Substitutions in a minibinder against a peptidase C51 domain-containing protein

The target was a peptidase C51 domain-containing protein from Flavobacteriaceae.

Target sequence: MKKILLLLILSACFINCNRSYDKKGNEIIDTFNNVPVYLHQGKNTRHRATNGYNYGLEWQCVEFVKRYYYDHLSHKMPNTFGHAKDFYNHGLKDGQKNTARNLTQYSNKSKSQPRVNDLVIMDGHRFNKYGHVAIVSKVSDSEIEIVQQNVGRMSRATFKLIHKNGVWEIENDLLLGWLRK

Starting minibinder sequence: VDEEEEEYQEQDELDFEEAMETLKEIAREAKENGGNLPSRDISELKEGLQMVAFSDDEEERLIYILLQMLMWLLQ

Backbone model:
């Protein structure tokens, strides 16, 4: 019994030591290039940089990608209306400028391979009609990894990457394309 | 202007009753299509699984189990 109780106490300590929080008590579930990913558990509070730049609503997926681009890539996005899926402009051809985000847009099945820092955009679906945005964190010839906020504790996800007939495709039918600085 | 942008609506927390209705719709579509689903519907199920993965919430754990069972039955 004493050894079992000790194991339970040690397990609890490891759980507590593995969780990270900011000074305001927000839980950090991941970090990429020194930009934290937070656990979304409640109210959608407006989050602004010290100079007033609007990141978005804590801790939604749009807030993370805007904060990542601002803090890590020194890139402001013009204000727009809509949902995460609306980051993608369906009227553009592969490689054309997306003025709403001031970034180059690539369609899924692009002549350009996804790269680290690309902003991937997923369409709405029956479990999330607003869509989703995330950041490419790793790329190989056959796989990408993304880092994301507001998918519960699932801060990382991977997708197969297909290169066939001169184009690159991320194997997910909800994936519309990606933006690049 | 103080209201220079609308609030983005991204992923909301999964509503249990809406998720259950969606599962029923997808299962019905599979039955009507002879046990098959389009690849887009498979992508939807996979994204739904991610939304509830590692959740401590009992309703979300049920959704996770049902999504896994549906994915398994469709294979």
């Amino acid at each position: 019994m004493k050894k079992i109780l000790l194991l339970l106490i040690l397990s609890a300590c490891f759980i507590n030591c593995n969780r990270s929080y900011d000074k305001k008590g927000n839980e950090i579930i991941d970090t990429f290039n020194n930009v934290p990913v937070y656990l979304h558990q409640g109210k959608n509070t407006r989050h602004r940089a010290t100079n007033g730049y609007n990141y978005g609503l804590e801790w939604q997926c749009v807030e993370f990608v805007k904060r990542y681009y601002y803090d890590h890539l020194s890139h402001k996005m013009p204000n727009t209306f809509g949902h995460a899926k609306d980051f993608y402009n369906h009227g553009l051809k592969d490689g054309q400028k997306n003025t709403a985000r001031n970034l180059t847009q690539y369609s899924n099945k692009s002549k350009s391979q996804p790269r680290v820092n690309d902003l991937v955009i997923m369409d709405g679906h029956r479990f999330n009609k607003y869509g989703h945005v995330a950041i490419v964190s790793k790329v190989s010839d056959s796989e990408i990894e993304i880092v994301q906020q507001n998918v519960g504790r699932m801060s990382r996800a991977t997708f197969k990457l297909i290169h066939k007939n001169g184009v690159w495709e991320i194997e997910n039918d909800l994936l519309l394309g990606w933006l690049r600085k | 202007v103080d209201e220079e942008e609308e609030e983005y609506q991204e992923q909301d927390e999964l509503d249990f009753e809406e998720a259950m209705e969606t599962l029923k719709e997808i299962a019905r579509e599979a039955k009507e299509n002879g046990g098959n689903l389009p690849s887009r519907d498979i992508s939807e199920l996979k994204e739904g699984l991610q939304m509830v993965a590692f959740s401590d919430d009992e309703e979300e754990r049920l959704i996770y189990i049902l999504l896994q069972m549906l994915m398994w039955l469709l294979q």

Nothing was measured in the laboratory: all structures were predicted, and each effect was judged from the model's interface score.

(1) E47M was predicted to be helpful relative to the starting design. In binder helix 2, E47 had hydrogen-bonded to target N172 and touched L174. Methionine gave up that bond and lay against target M122, H125 and L174, a largely nonpolar patch that probably suited it better than a carboxylate. Binder Q11 lost a hydrogen bond to target H132. This mutant became the reference, the running best on which subsequent mutants were built and against which they were compared.

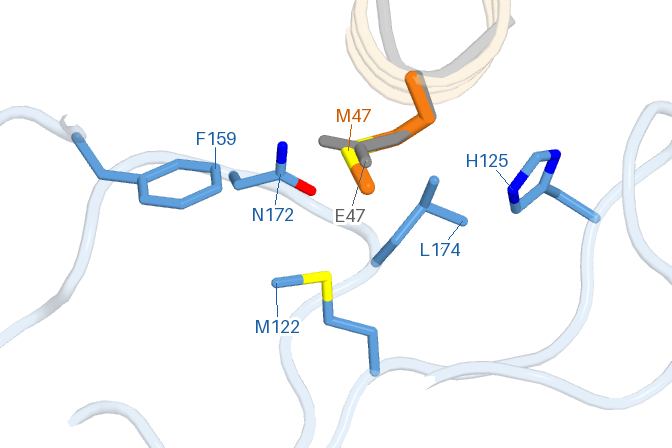
E47M, with the old side chain in gray, the new one in orange, and target M122, H125, F159, N172 and L174 in blue. Here and below, any dashes link polar atoms that lie close in one sampled model; the description keeps to bonds found in a majority of the models.

(2) E10M/I26F/E44L scored far below the reference and was discarded. The model could not place it reliably. Binder E10, in the N-terminal loop, had touched target Q60, and I26, in helix 1, had rested against target R126 and F127. E44, in helix 2, had contacted target H125 and L174 and held R126 by both a salt bridge and a backbone hydrogen bond. Leucine can form neither, a plausible but unisolated cause of the drop.

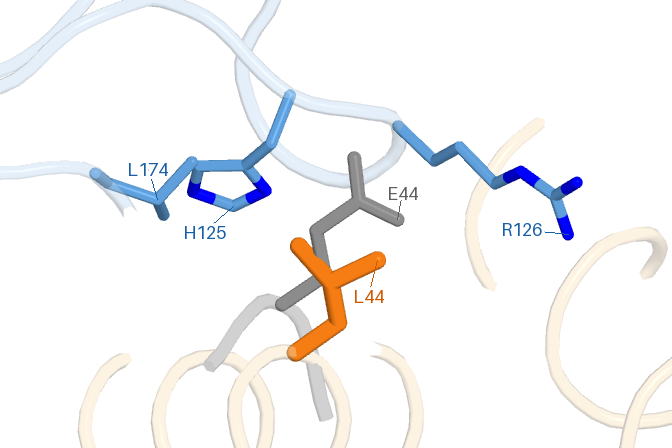
E44L with target H125, R126 and L174.

(3) L67I was expected to enhance affinity and was carried into the reference. L67, in binder helix 3, had leaned on target F127, whereas isoleucine only grazed it. Binder M47 gained contact with target F159, and binder D56 lost a salt bridge to target R19. The reduced contact at position 67 did not explain the improvement, which may have come from a shift in helix packing.

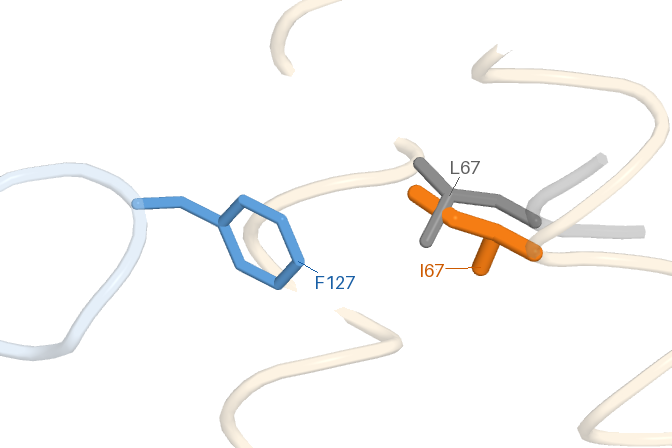
L67I with target F127.

(4) Q9S/D41S/G48A was superior by the score and became the reference. In the binder loop, S9 kept the contact Q9 had made with target Y130 but lost H83. In helix 2, S41 replaced the aspartate's salt bridge to target R126 with a hydrogen bond, and A48 settled against target F127, which glycine had scarcely reached. Binder Y8 gained target T80 and G82, while M47 lost target H125 and M51 lost target F127 and N128. Alanine may have filled a small gap and steadied the helix, but no substitution could be credited alone.

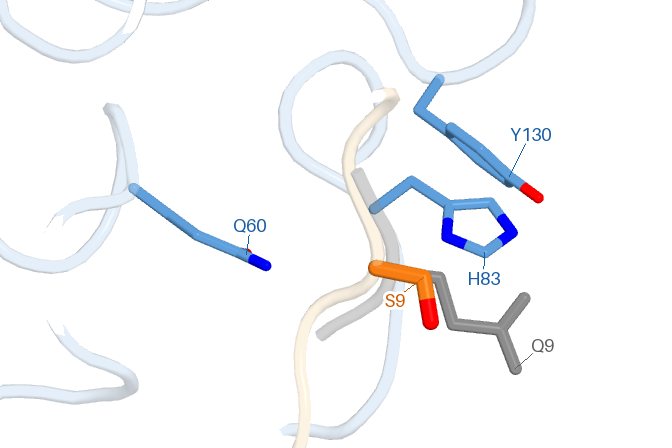
Q9S with target Q60, H83 and Y130.

(5) E4S/S43Y/Q50F was predicted to be severely damaging, yielded no dependable complex and was dropped. Binder E4 had no stable target contact. In helix 2, however, S43 had hydrogen-bonded to the backbone of target D173 beside L174, and Q50 had hydrogen-bonded to target Q148 beside M154. Aromatic rings at these two polar sites could have broken the bonds and crowded the helix.

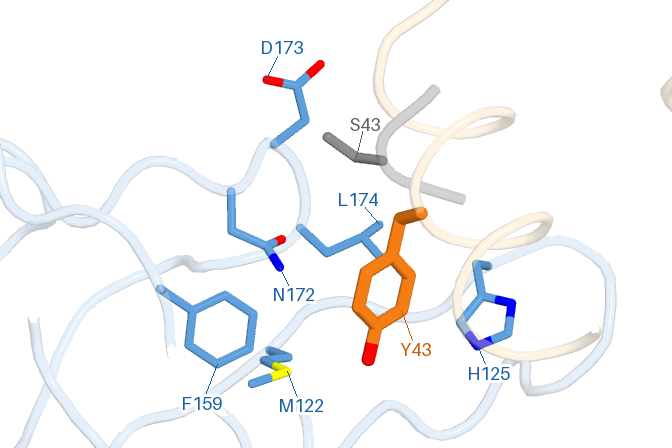
S43Y with target M122, H125, F159, N172, D173 and L174.

(6) N36R was predicted to be harmless but brought no gain, so the reference stood. Neither side chain at this binder loop position engaged the target consistently, which probably explained the indifference to added length and charge.

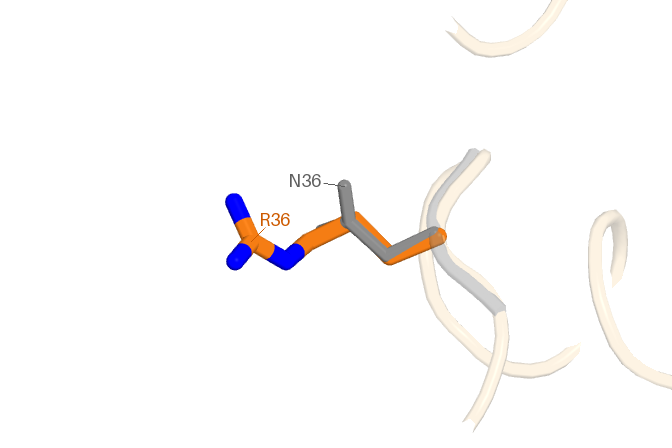
N36R, with no target residue near enough to be drawn.

(7) Q11G/T22I/S43T scored level with the reference and was not kept. Binder Q11 had hydrogen-bonded to the backbone of target F127 and touched N128, while glycine merely brushed N128. I22, in helix 1, met target R126 and F127 as threonine had. T43 lay against target D173 and L174 without the serine's hydrogen bond. In the loop, E7 exchanged its salt bridge to target R46 for contact with G82, S9 gained a backbone hydrogen bond to target Q60, and Y8 lost target V62 and T80. These new contacts may have offset the losses.

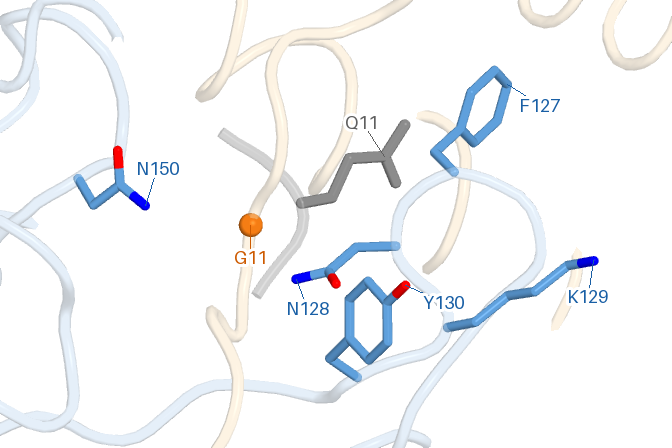
Q11G with target F127, N128, K129, Y130 and N150.

(8) S41W was expected to reduce affinity sharply and was rejected. Tryptophan lay against target R126 but lost the serine's hydrogen bond to it, and binder E44 also lost its bond to the R126 backbone. This single substitution suggested that the site needed a small polar group, as aspartate and serine had supplied, and that a bulky ring disturbed the neighboring bonds.

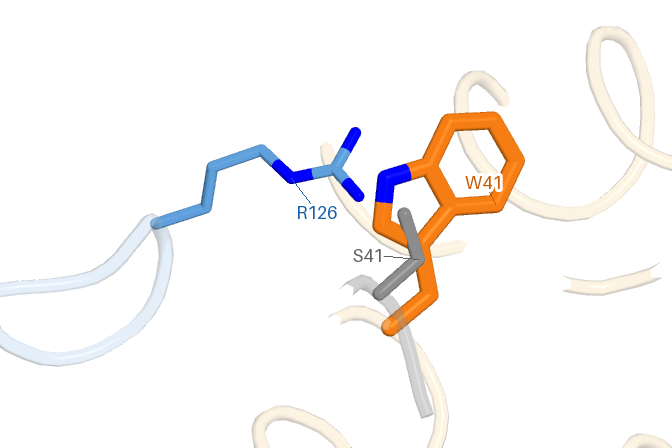
S41W with target R126.

(9) I26E/E44Q/M51I was far inferior by the score and was set aside without a trustworthy pose. I26E put a charge where the binder had presented a nonpolar surface to target R126 and F127. E44Q preserved the side chain's approximate shape but removed the charge that paired with target R126. Either seemed a likelier cause than the change at binder M51, which had only skimmed target V151 and G152.

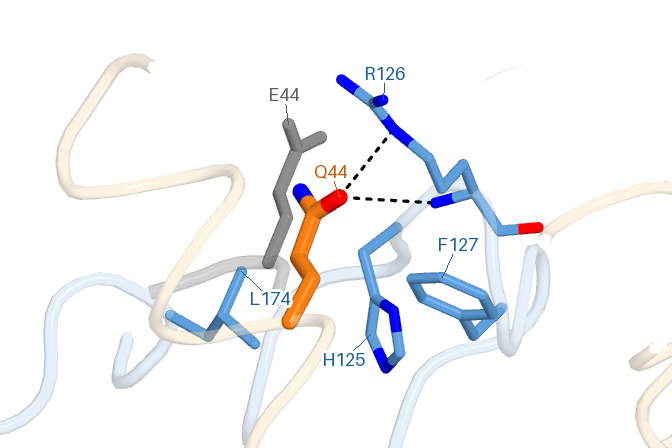
E44Q with target H125, R126, F127 and L174.

(10) Q11M/L45F/Q50L was predicted to be very harmful and was not retained. Its position on the target was uncertain. Binder L45, in helix 2, had contacted target F127, where phenylalanine may have been too large. Leucine could not reproduce the hydrogen bond from binder Q50 to target Q148. Methionine likewise could not bond to the target F127 backbone as Q11 had, although mutant 7 had tolerated that loss.

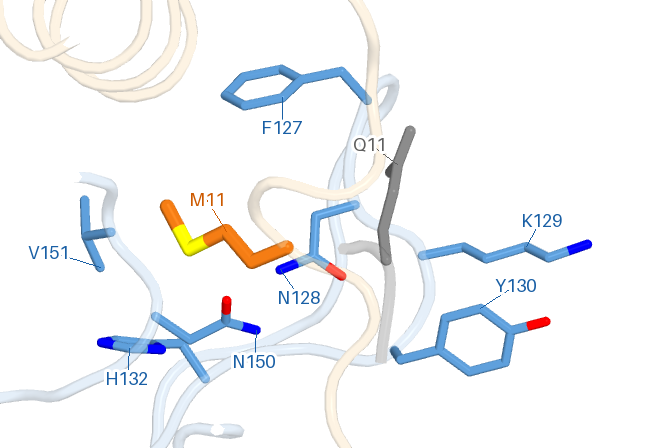
Q11M with target F127, N128, K129, Y130, H132, N150 and V151.

(11) E6R/E10N/D12S was predicted to be tolerated, with no advantage, and the reference was unchanged. All three sites lay in the binder's N-terminal loop. Position 6 moved from target N79 and T80 to F81. E10 had hydrogen-bonded to target N150 and the backbone of C61 and V62, whereas N10 bonded through its own backbone to target Q60 and touched Y130. D12 had touched target H40 and bonded to N44, while S12 only grazed target N150. So much rearrangement at no apparent cost suggested an adaptable loop.

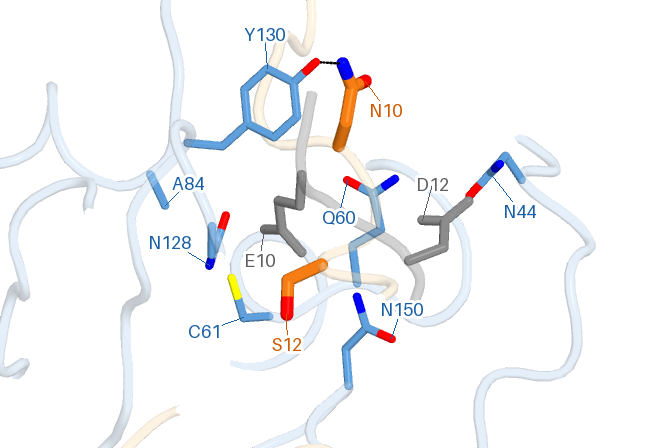
E10N and D12S with target N44, Q60, C61, A84, N128, Y130 and N150.

(12) S9D/T22I/E44Y scored well below the reference, a large drop that left no credible pose, and was discarded. T22I had been accommodated beside target R126 and F127 in mutant 7, so the other substitutions were more suspect. S9D added a charge next to target Y130, and E44Y again removed the salt bridge to target R126, this time introducing a ring into a closely surrounded site.

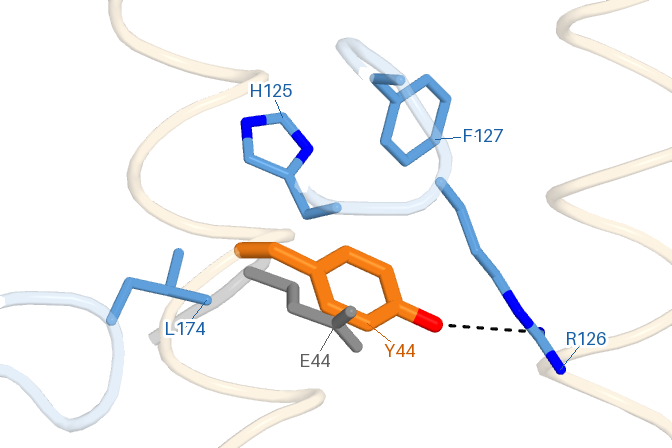
E44Y with target H125, R126, F127 and L174.

(13) F54L was expected to leave affinity about the same and was not adopted. In the binder loop after helix 2, leucine covered target R153 and M154 as phenylalanine had. Nonpolar contact apparently sufficed here, with no need for an aromatic ring.

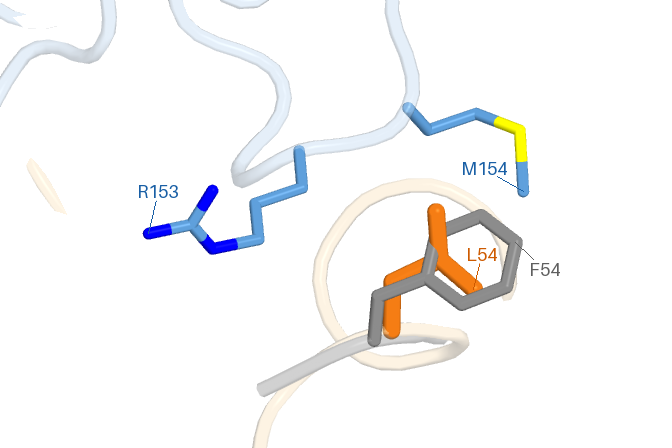
F54L with target R153 and M154.

(14) S39K/R40Q/S41Q was predicted to be highly damaging and was rejected, with no binding mode established. At the start of binder helix 2, S39 had hydrogen-bonded to target D173 and S41 to target R126. R40 had formed a salt bridge with target D123, hydrogen-bonded to the G124 backbone and lain along D173 and L174. Glutamine lacked the arginine's charge and reach, and both serines became longer residues, so the polar network was probably disrupted at several points.

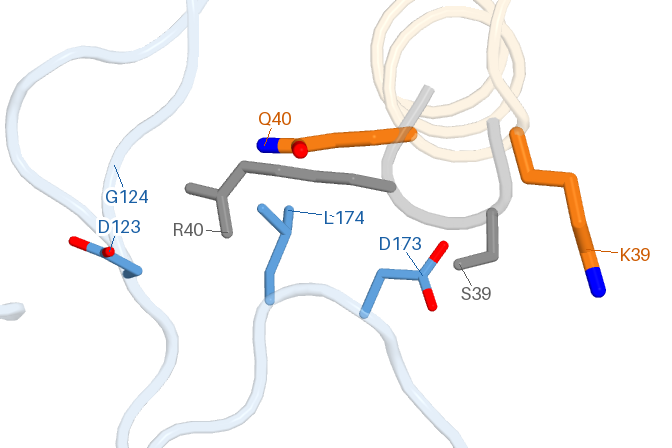
R40Q and S39K with target D123, G124, D173 and L174.

(15) Y8F/A48L/Q50E was inferior by the score and was not carried forward. Binder F8 stayed near target V62, G82, H83 and F87 but lost the tyrosine's hydrogen bonds to T80 and R101. L48 still touched target F127, while E50 lost the bond to target Q148 and made only glancing contacts. Binder L14 lost target F127, and M47 lost target F159 and L174, although R40 gained a bond to the target D173 backbone. The larger residue at 48 or the charge at 50 may have displaced helix 2.

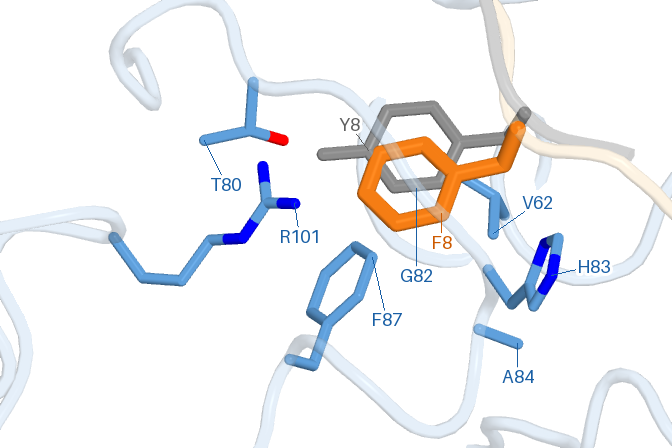
Y8F with target V62, T80, G82, H83, A84, F87 and R101.

(16) E4G/L45V/A53Y was expected to reduce affinity greatly and was dropped. No convincing complex emerged. Binder E4 had no persistent contact, L45 had rested on target F127, and A53, in the loop after helix 2, had just reached target M154. Valine is shorter than leucine and less favorable in helices, and tyrosine may have crowded M154, but these possibilities were not separated.

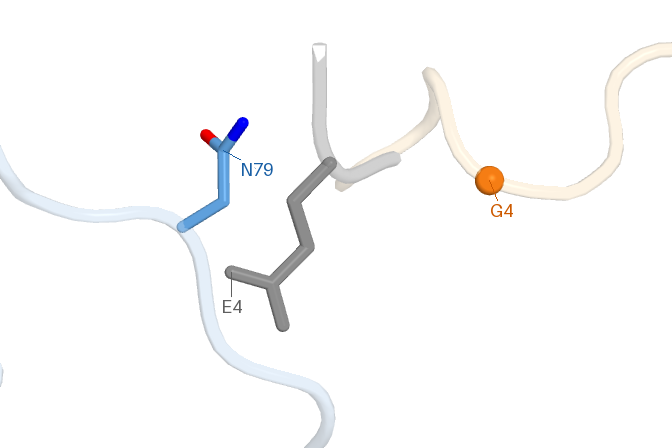
E4G with target N79, the mutant being laid onto the earlier design's pose.

(17) E4K/R40Y/L45Y was predicted to be strongly harmful, could not be positioned with confidence and was discarded. Binder position 4 had contributed no lasting contact. Tyrosine at 40 could not replace the arginine's salt bridge to target D123, and tyrosine at 45 brought bulk and a hydroxyl to the nonpolar contact with target F127. Either could have accounted for the loss.

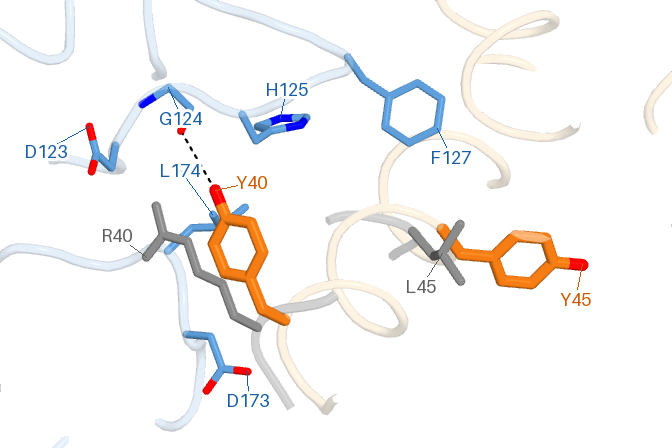
R40Y and L45Y with target D123, G124, H125, F127, D173 and L174.

(18) Y8V scored on a par with the reference, which was retained. Binder Y8 had contacted target V62, T80, G82, H83, F87 and R101, with hydrogen bonds to T80 and R101. Valine touched target Y130 instead, while binder S9 lost Y130 and Q11 lost target N128. The tyrosine's extensive contacts therefore appeared dispensable, which made Y8F a less likely cause of the decline in mutant 15.

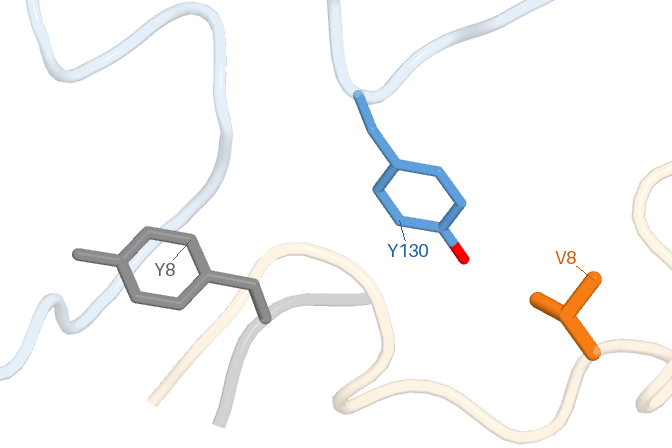
Y8V with target Y130, the old binder being laid onto the new pose.

The best design overall was mutant 4, which carried Q9S/D41S/E47M/G48A/L67I. It scored far above the starting design, and its interface was predicted with confidence.

Final minibinder sequence: VDEEEEEYSEQDELDFEEAMETLKEIAREAKENGGNLPSRSISELKMALQMVAFSDDEEERLIYILIQMLMWLLQ

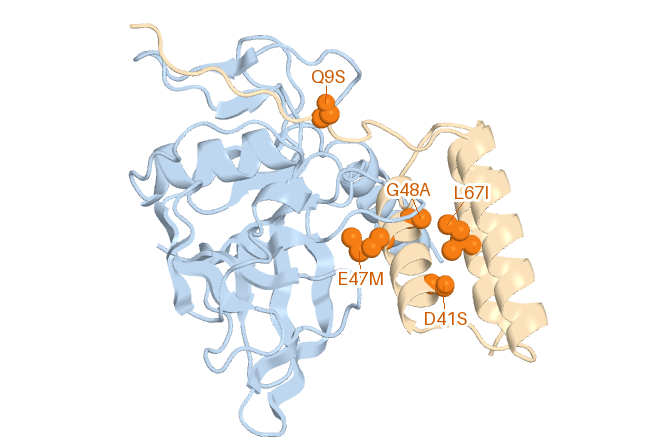
The final complex, with the target in pale blue, the binder in pale orange and the side chains that differ from the start as orange spheres.

The predictions favored an interface carried mainly by binder helix 2 and centered on target R126 and F127. Around R126, they favored an acidic residue at binder position 44 and a small polar one at 41, with E25 and E29 adding salt bridges from helix 1. Binder R40 supplied the positive charge for target D123, while small hydroxyl side chains at 39 and 43 met target D173. Target F127 was enclosed by binder L14, A19, T22, L23, I26, L45 and A48, a largely nonpolar set of small or aliphatic residues. Methionine was preferred to glutamate at binder position 47, facing target M122, F159 and L174. Glutamine at 50 provided a hydrogen bond to target Q148, and either phenylalanine or leucine served at 54. Isoleucine was preferred at 67, for unclear reasons.

The predictions disfavored bulk at binder position 41, as S41W showed directly. Every mutant that replaced I26, R40, E44, L45 or Q50 also scored lower, although each carried other substitutions, so their individual importance remained an inference. Position 36 and much of the N-terminal loop tolerated change. The pattern to avoid was the loss of charge pairs with target D123 and R126, or the introduction of large rings along the contacting face of helix 2.